# A nanobody against a DUF2249 domain-containing protein

The target is a DUF2249 domain-containing protein from Actinomycetes.

Target sequence: MTLYDPHAAADTDEFDVRKIPKSQRHPMIFARFDELAAGESFVLVNSHDPIHLREEFARDRPGTYDWRYLQGSTSDRLWRIRIVRITEP

Starting nanobody, numbered sequentially along the chain: EVQLVESGGGLVQPGGSLRLSCAASDYSFSSLSLGWYRQAPGKGREFVAAISRYGRPAYADSVKGRFTISRDNSKNTVYLQMNSLRAEDTAVYYCAAREGRFGDYRYWGQGTQVTVSS

All the structures and effects on binding described here are computed predictions, not laboratory measurements.

## CDR2 and CDR3 along the target's helical face

We begin with R53Y in CDR2 and G103D in CDR3. The binder's R53 hydrogen-bonds to the backbone of target E35, and its G103 just grazes target R32. The modelled interface deteriorates sharply. The variant has no reliable placement on the target, so we have no new contacts to read. Losing the arginine's hydrogen bond may matter, but we cannot separate the two changes.

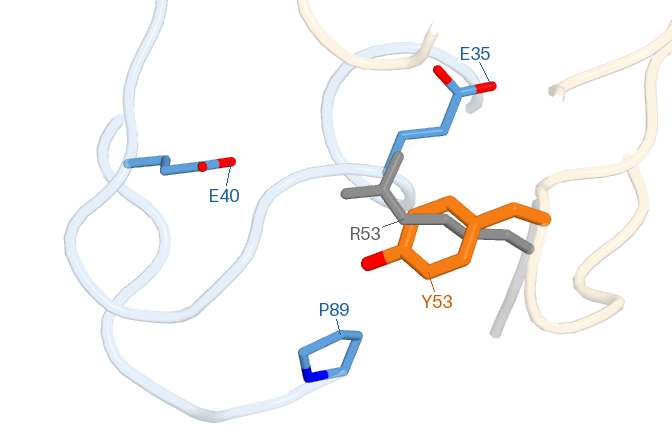
R53Y near target E35, E40 and P89, with the old side chain in gray, the new one in orange and target residues in blue. The close-ups each come from a single predicted structure, whose polar contacts are dashed; a bond that most other predictions lack is treated as absent in the text.

The starting design remains our template, the best so far, and now receives A50L and I51N. A50 lightly touches target A31, and I51 brushes target E35. This variant is strongly disfavored by the calculation, and its pose is uncertain. Leucine may need more room than the helix leaves, or a polar asparagine may unsettle the base of CDR2.

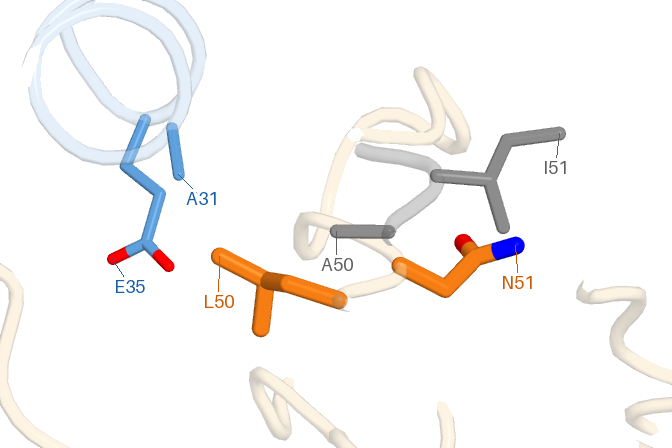
A50L and I51N beside target A31 and E35.

Next come A50V and G103E, at positions that skim target A31 and R32, respectively. Again the modelled interface deteriorates badly, with no dependable pose. Both positions may need to stay small, although neither has been changed alone.

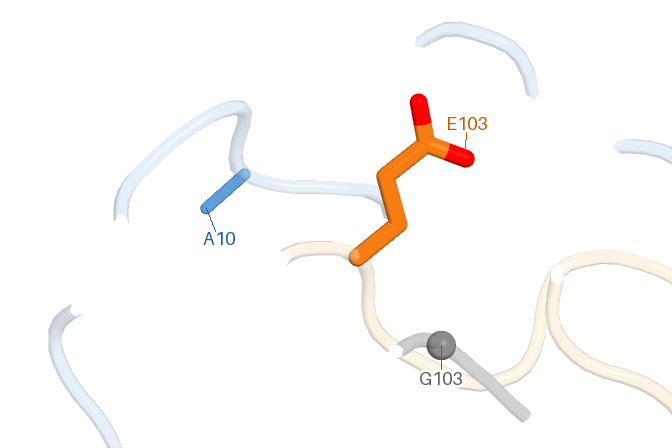
G103E, shown with target A10.

Now take S52D and R101D. S52 rests against target D34 and E35, while R101 lies against target E40 and forms a salt bridge with it. The calculation heavily disfavors the pair and cannot place the binder with confidence. Repulsion is a likely reason, since each change brings a negative charge toward acidic target residues.

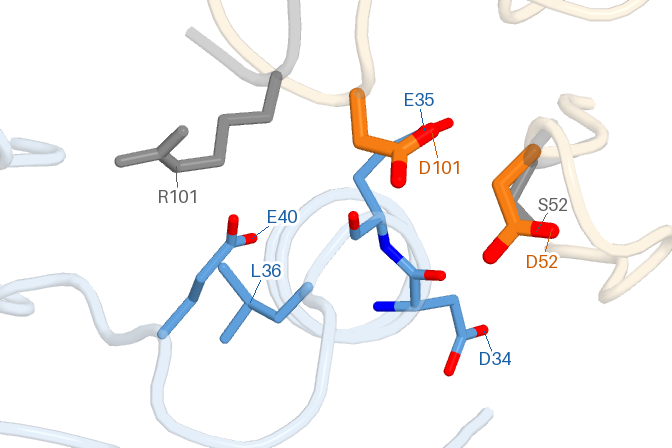
R101D and S52D laid onto the earlier design's pose, with target D34, E35, L36 and E40.

Our next variant combines A58V and D104N. A58 sits against target A31, and D104 has no steady partner on the target. The modelled interface improves, and this becomes the template. V58 reaches target F30 as well as A31, while N104 makes no lasting contact. Extra hydrophobic packing is a plausible explanation, though removing the charge at 104 may contribute.

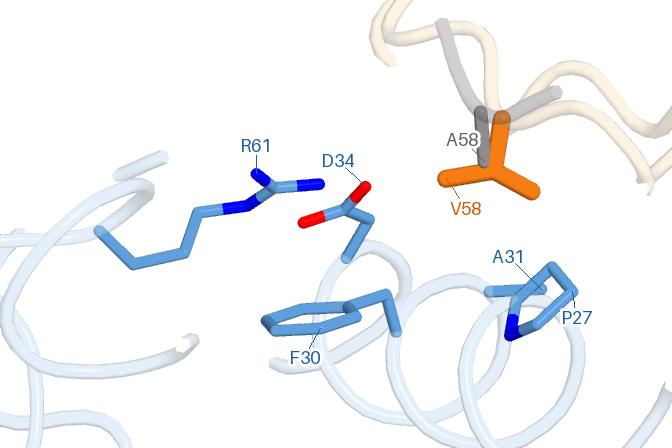
A58V among target P27, F30, A31, D34 and R61.

## The CDR3 tip near target D13

To that template we add Y59F and F102L. Y59 only brushes target P27, and F102 leans on target D13. The variant is favored by the calculation, so both changes are carried forward. F59 keeps the same faint contact, and L102 meets target T12 as well as D13. Leucine may fit this loop more easily than a rigid ring, but we cannot give it sole credit.

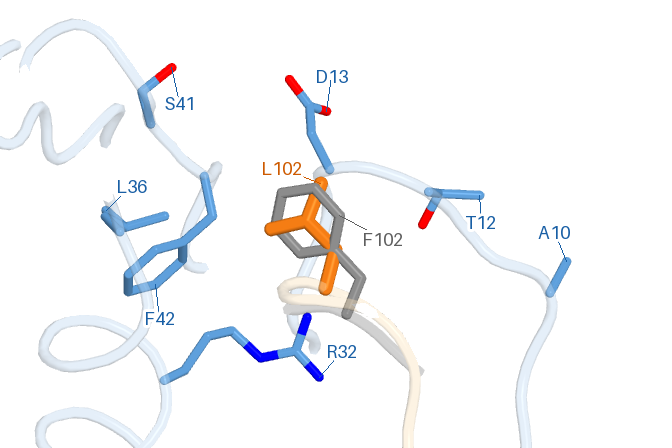
F102L with target A10, T12, D13, R32, L36, S41 and F42.

What about L102H with G103R? L102 lies against target T12 and D13, and G103 grazes target R32. The modelled interface deteriorates greatly. R103 hydrogen-bonds to the backbone of target E14 and contacts target F15, but H102 has no steady partner. The arginine's new contacts apparently do not make up for losing the leucine's packing or the glycine's flexibility.

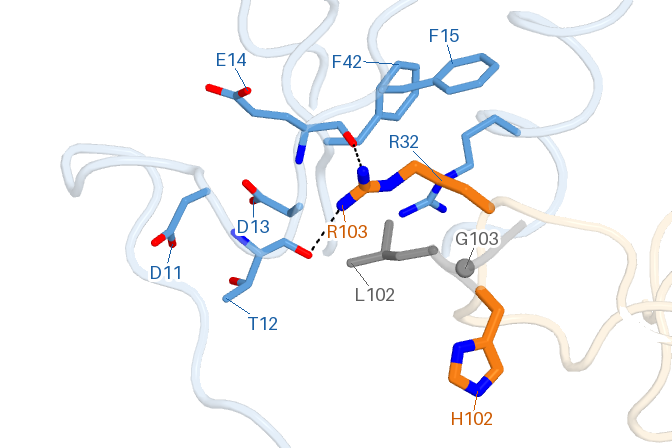
G103R and L102H with target D11 through F15, R32 and F42.

Now consider I51T and L102F. I51 is in marginal contact with target E35, and L102 rests on target T12 and D13. The calculation strongly disfavors this combination. T51 still brushes target E35, while F102 keeps target D13 and trades T12 for S41 and F42. That trade may be costly, or threonine may support CDR2 less well than isoleucine does.

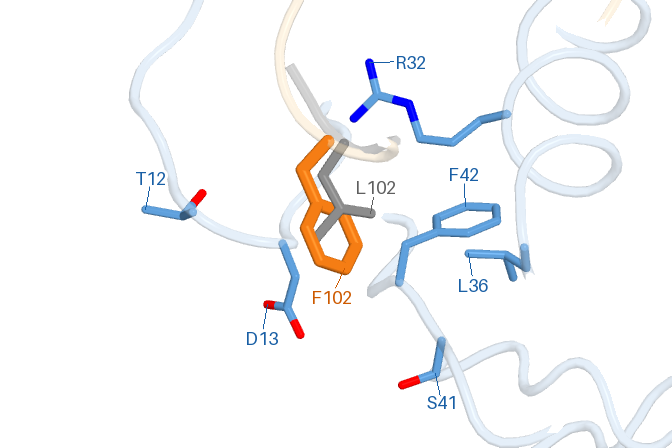
L102F beside target T12, D13, R32, L36, S41 and F42.

## CDR2 around target D34 and E35

We turn to R56N and R106K. R56 lies against target D34 and R61, close to the latter's positive charge, and R106 skims target A9. The modelled interface deteriorates severely. N56 retains only target D34, and K106 has no steady contact. Relieving a like-charge pairing sounds helpful, but the long arginine's packing may be worth more than the repulsion costs.

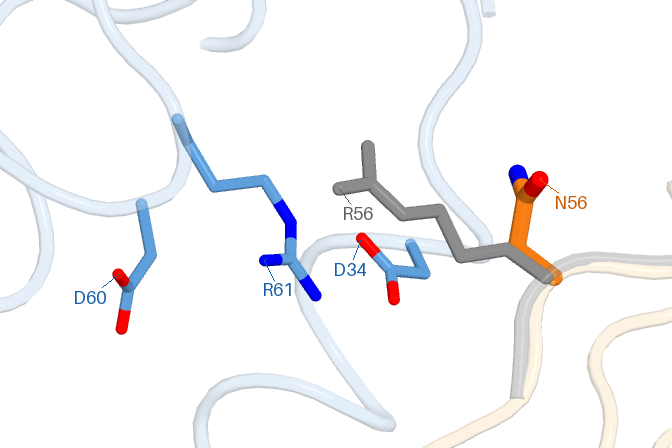
R56N near target D34, D60 and R61.

Another variant pairs R56G with Y105R. R56 spans target D34 and R61, whereas Y105 has no regular target contact. This one is heavily disfavored by the calculation, and no trustworthy pose emerges. Glycine removes the side chain at 56 altogether, which probably hurts, though the new arginine could be harmful too.

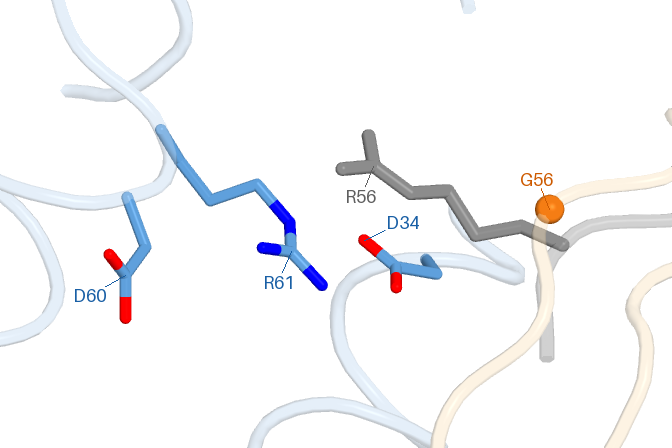
R56G with target D34, D60 and R61.

Next we have R53S and N104D. In this template, R53 engages target E35 through backbone hydrogen bonding and a salt bridge, and N104 lightly touches target A8, A9 and R32. We see a large deterioration of the modelled interface. S53 still hydrogen-bonds to target E35 but cannot form the salt bridge, and D104 has no steady contact. Both changes make the binder more negative, which may suit this acidic surface poorly.

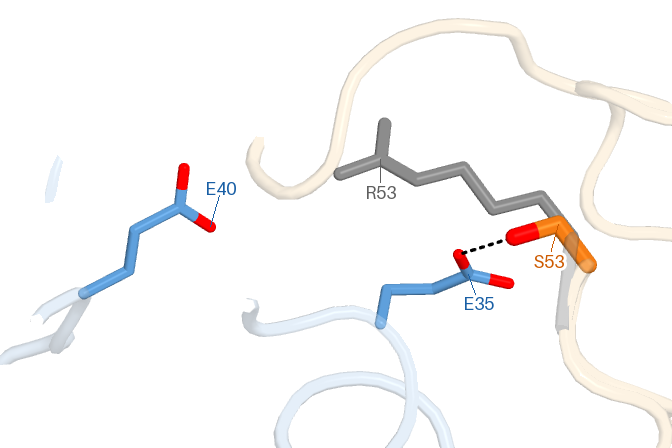
R53S beside target E35 and E40.

Suppose we introduce histidines, S52H and Y105H. S52 is tucked against target D34 and E35, and Y105 has no consistent partner. The calculation disfavors the variant by a wide margin and leaves its placement unresolved. A ring may be too large for the serine's space, though the change at 105 could share the blame.

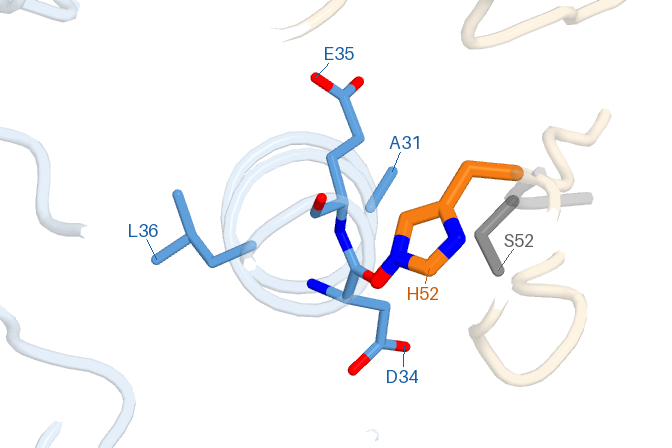
S52H among target A31, D34, E35 and L36.

Then come V58L and N104Y. V58 contacts target F30 and A31, while N104 grazes target A8, A9 and R32. The modelled interface deteriorates, though less drastically. L58 adds target P27 to its contacts, and Y104 finds no steady partner. The pose also shifts: binder F47 loses its backbone hydrogen bond to target Q24 and its packing against target M28, while binder R98 moves away from the like charge of target R32. The added bulk may gain a local contact at the expense of the framework's fit.

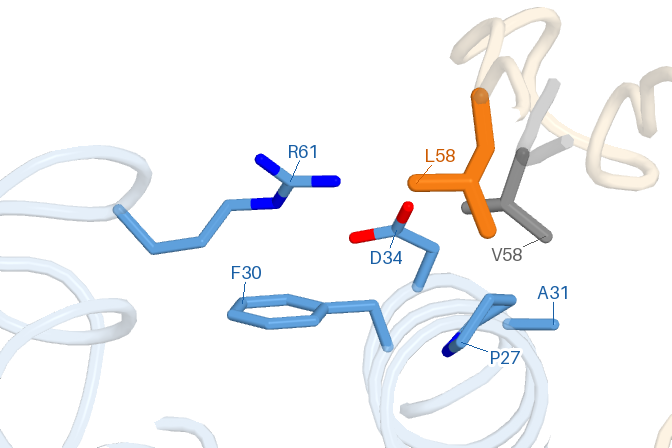
V58L with target P27, F30, A31, D34 and R61.

## CDR1 and the neighboring loops

Here the changes are S33G in CDR1 and E99G in CDR3. S33 touches target E35 and hydrogen-bonds to it, while E99 has no stable target contact. The modelled interface improves greatly, and the variant becomes our template. G33 only brushes target E35 and G99 has no steady contact, but binder R98 gains a hydrogen bond to the backbone of target A31. Perhaps the glycines let the loops settle, or removing a negative charge helps. Either change could be responsible.

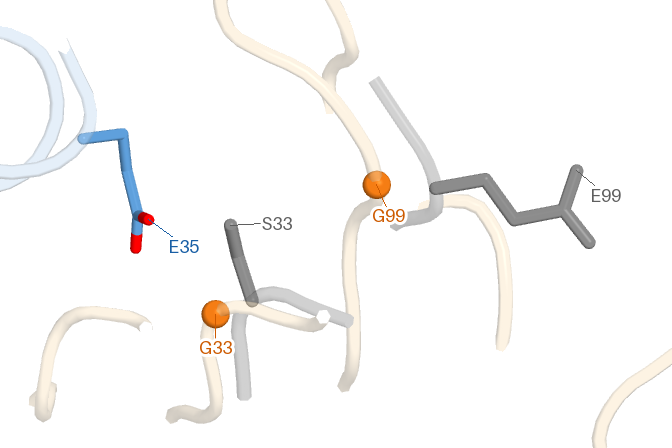
S33G and E99G, shown with target E35.

On this template we try R56E and Y105R. R56 still lies against target D34 and R61 and now hydrogen-bonds to the backbone of target D60; Y105 remains without a steady partner. The variant is strongly disfavored by the calculation, with no convincing pose. Glutamate might complement target R61, but it would also face the acidic D34 and D60, and its side chain cannot donate that hydrogen bond.

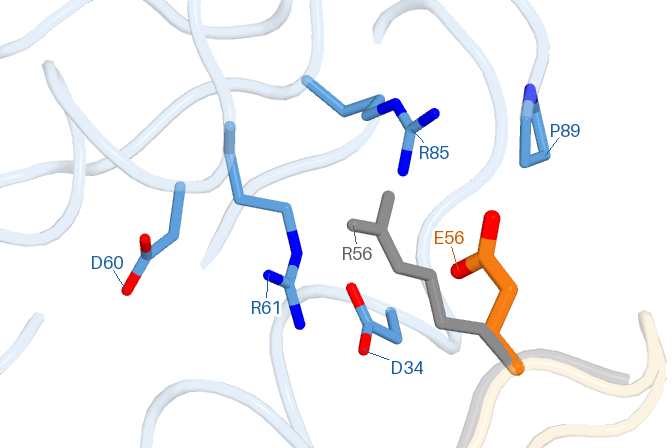
R56E laid onto the earlier design's pose, with target D34, D60, R61, R85 and P89.

At the end of CDR3 we make Y105I and R106F. Y105 has no persistent contact, and R106 just reaches target L3. The calculation disfavors the pair. I105 is likewise unengaged, while F106 settles against target Y4 and D5. The pose shifts, costing binder R98 its hydrogen bond to target A31 and binder R101 its packing against target L36 and E40. The new aromatic contact may draw the loop away from more useful ones.

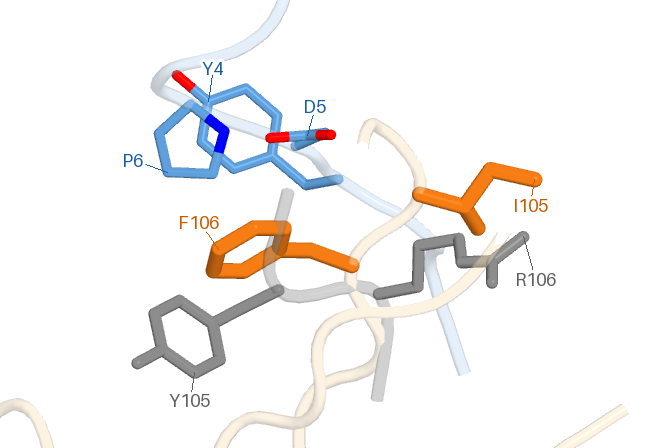
R106F and Y105I near target Y4, D5 and P6.

Now look at G33R and I51N, both at positions that lightly touch target E35. The modelled interface deteriorates steeply, and the binder cannot be reliably placed. Arginine near a glutamate looks attractive, but there may be no room for it. I51N also appeared in an earlier disfavored variant and could be the cause here.

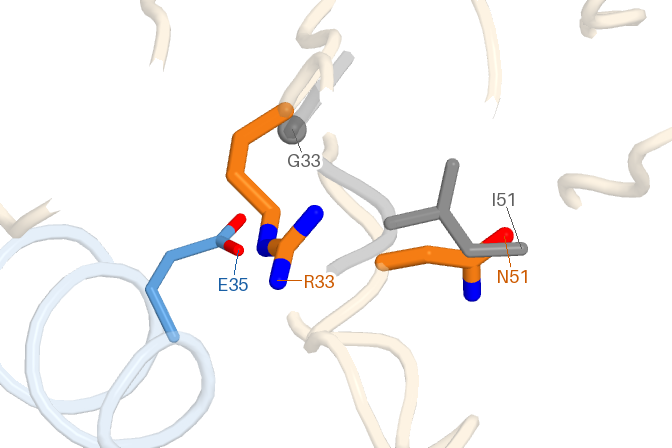
G33R and I51N laid onto the earlier design's pose, with target E35.

## The CDR2 tip near target P89

We move to Y54Q and R56N. Y54 rests against target E35 and P89, while R56 contacts target D34, R61 and the backbone of D60. This variant is heavily disfavored by the calculation. With no dependable pose to inspect, we can only infer that the amides replace neither the tyrosine's broad surface nor the arginine's reach.

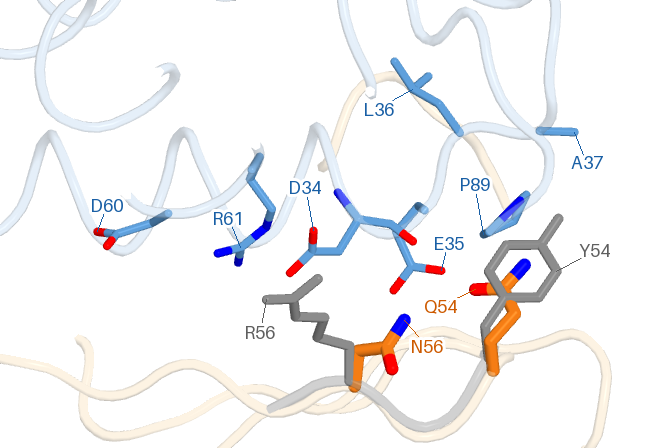
Y54Q and R56N laid onto the earlier design's pose, with target D34 through A37, D60, R61 and P89.

Consider Y54H together with N104I. Y54 touches target E35 and P89, and in this template N104 lies against target A9 and hydrogen-bonds to target R32. The modelled interface deteriorates sharply. H54 keeps only target P89, I104 has no steady contact, and in the shifted pose binder R53 loses a salt bridge with target E40. Both the smaller ring and the loss of the polar amide may contribute.

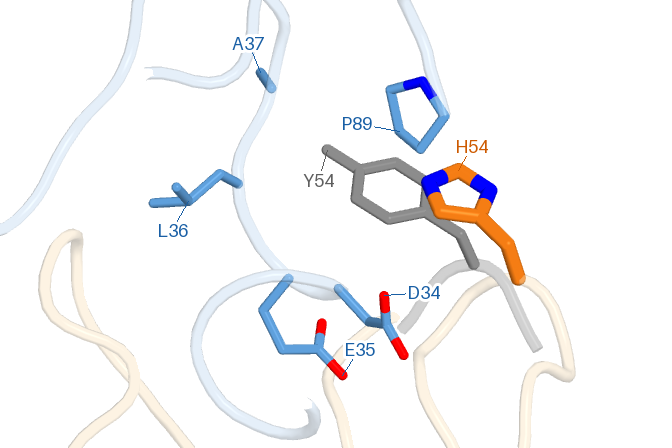
Y54H with target D34 through A37 and P89.

## What this target wants from a binder

The best design overall carries S33G, A58V, Y59F, E99G, F102L and D104N. The calculation favors it strongly over the start and predicts its interface with confidence.

Its sequence is: EVQLVESGGGLVQPGGSLRLSCAASDYSFSSLGLGWYRQAPGKGREFVAAISRYGRPVFADSVKGRFTISRDNSKNTVYLQMNSLRAEDTAVYYCAARGGRLGNYRYWGQGTQVTVSS

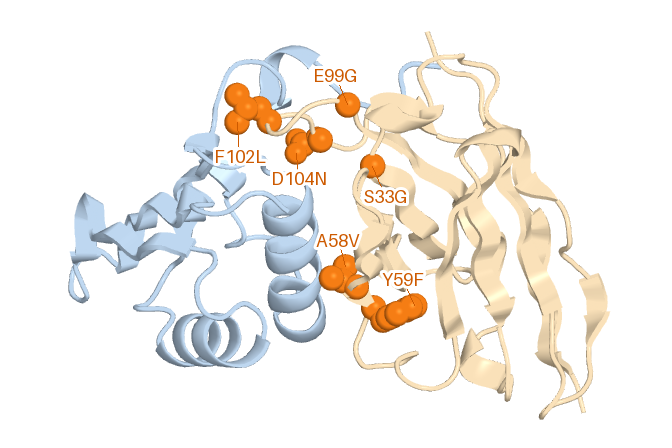
The whole final complex, with the target in pale blue, the binder in pale orange and side chains that differ from the start as orange spheres.

The predictions favor binder arginines facing the target's acidic residues and exposed backbone. R53 hydrogen-bonds with target E35, and both R53 and R101 form salt bridges with target E40. R101 also meets target L36 and the backbone of S41, while R98 bonds to the backbone of target A31. R56 reaches target D34, D60 and R61, and every variant that replaces it is disfavored, despite the nearby like charge.

Around these, the predictions favor hydrophobic and aromatic side chains of fitting size: F47 on target P27 and M28, V58 on target F30 and A31, Y54 on target E35 and P89, L102 on target D13, and W108 on target L3. They also favor a neutral, polar N104 by target A9 and R32, isoleucine at binder position 51, and small residues at binder positions 33, 50, 52, 99 and 103.

They disfavor adding acidic side chains toward the acidic face, crowding the small positions, and gaining a local contact while the rest of the interface slips. Because the changes come in pairs, each preference at a single position remains an inference.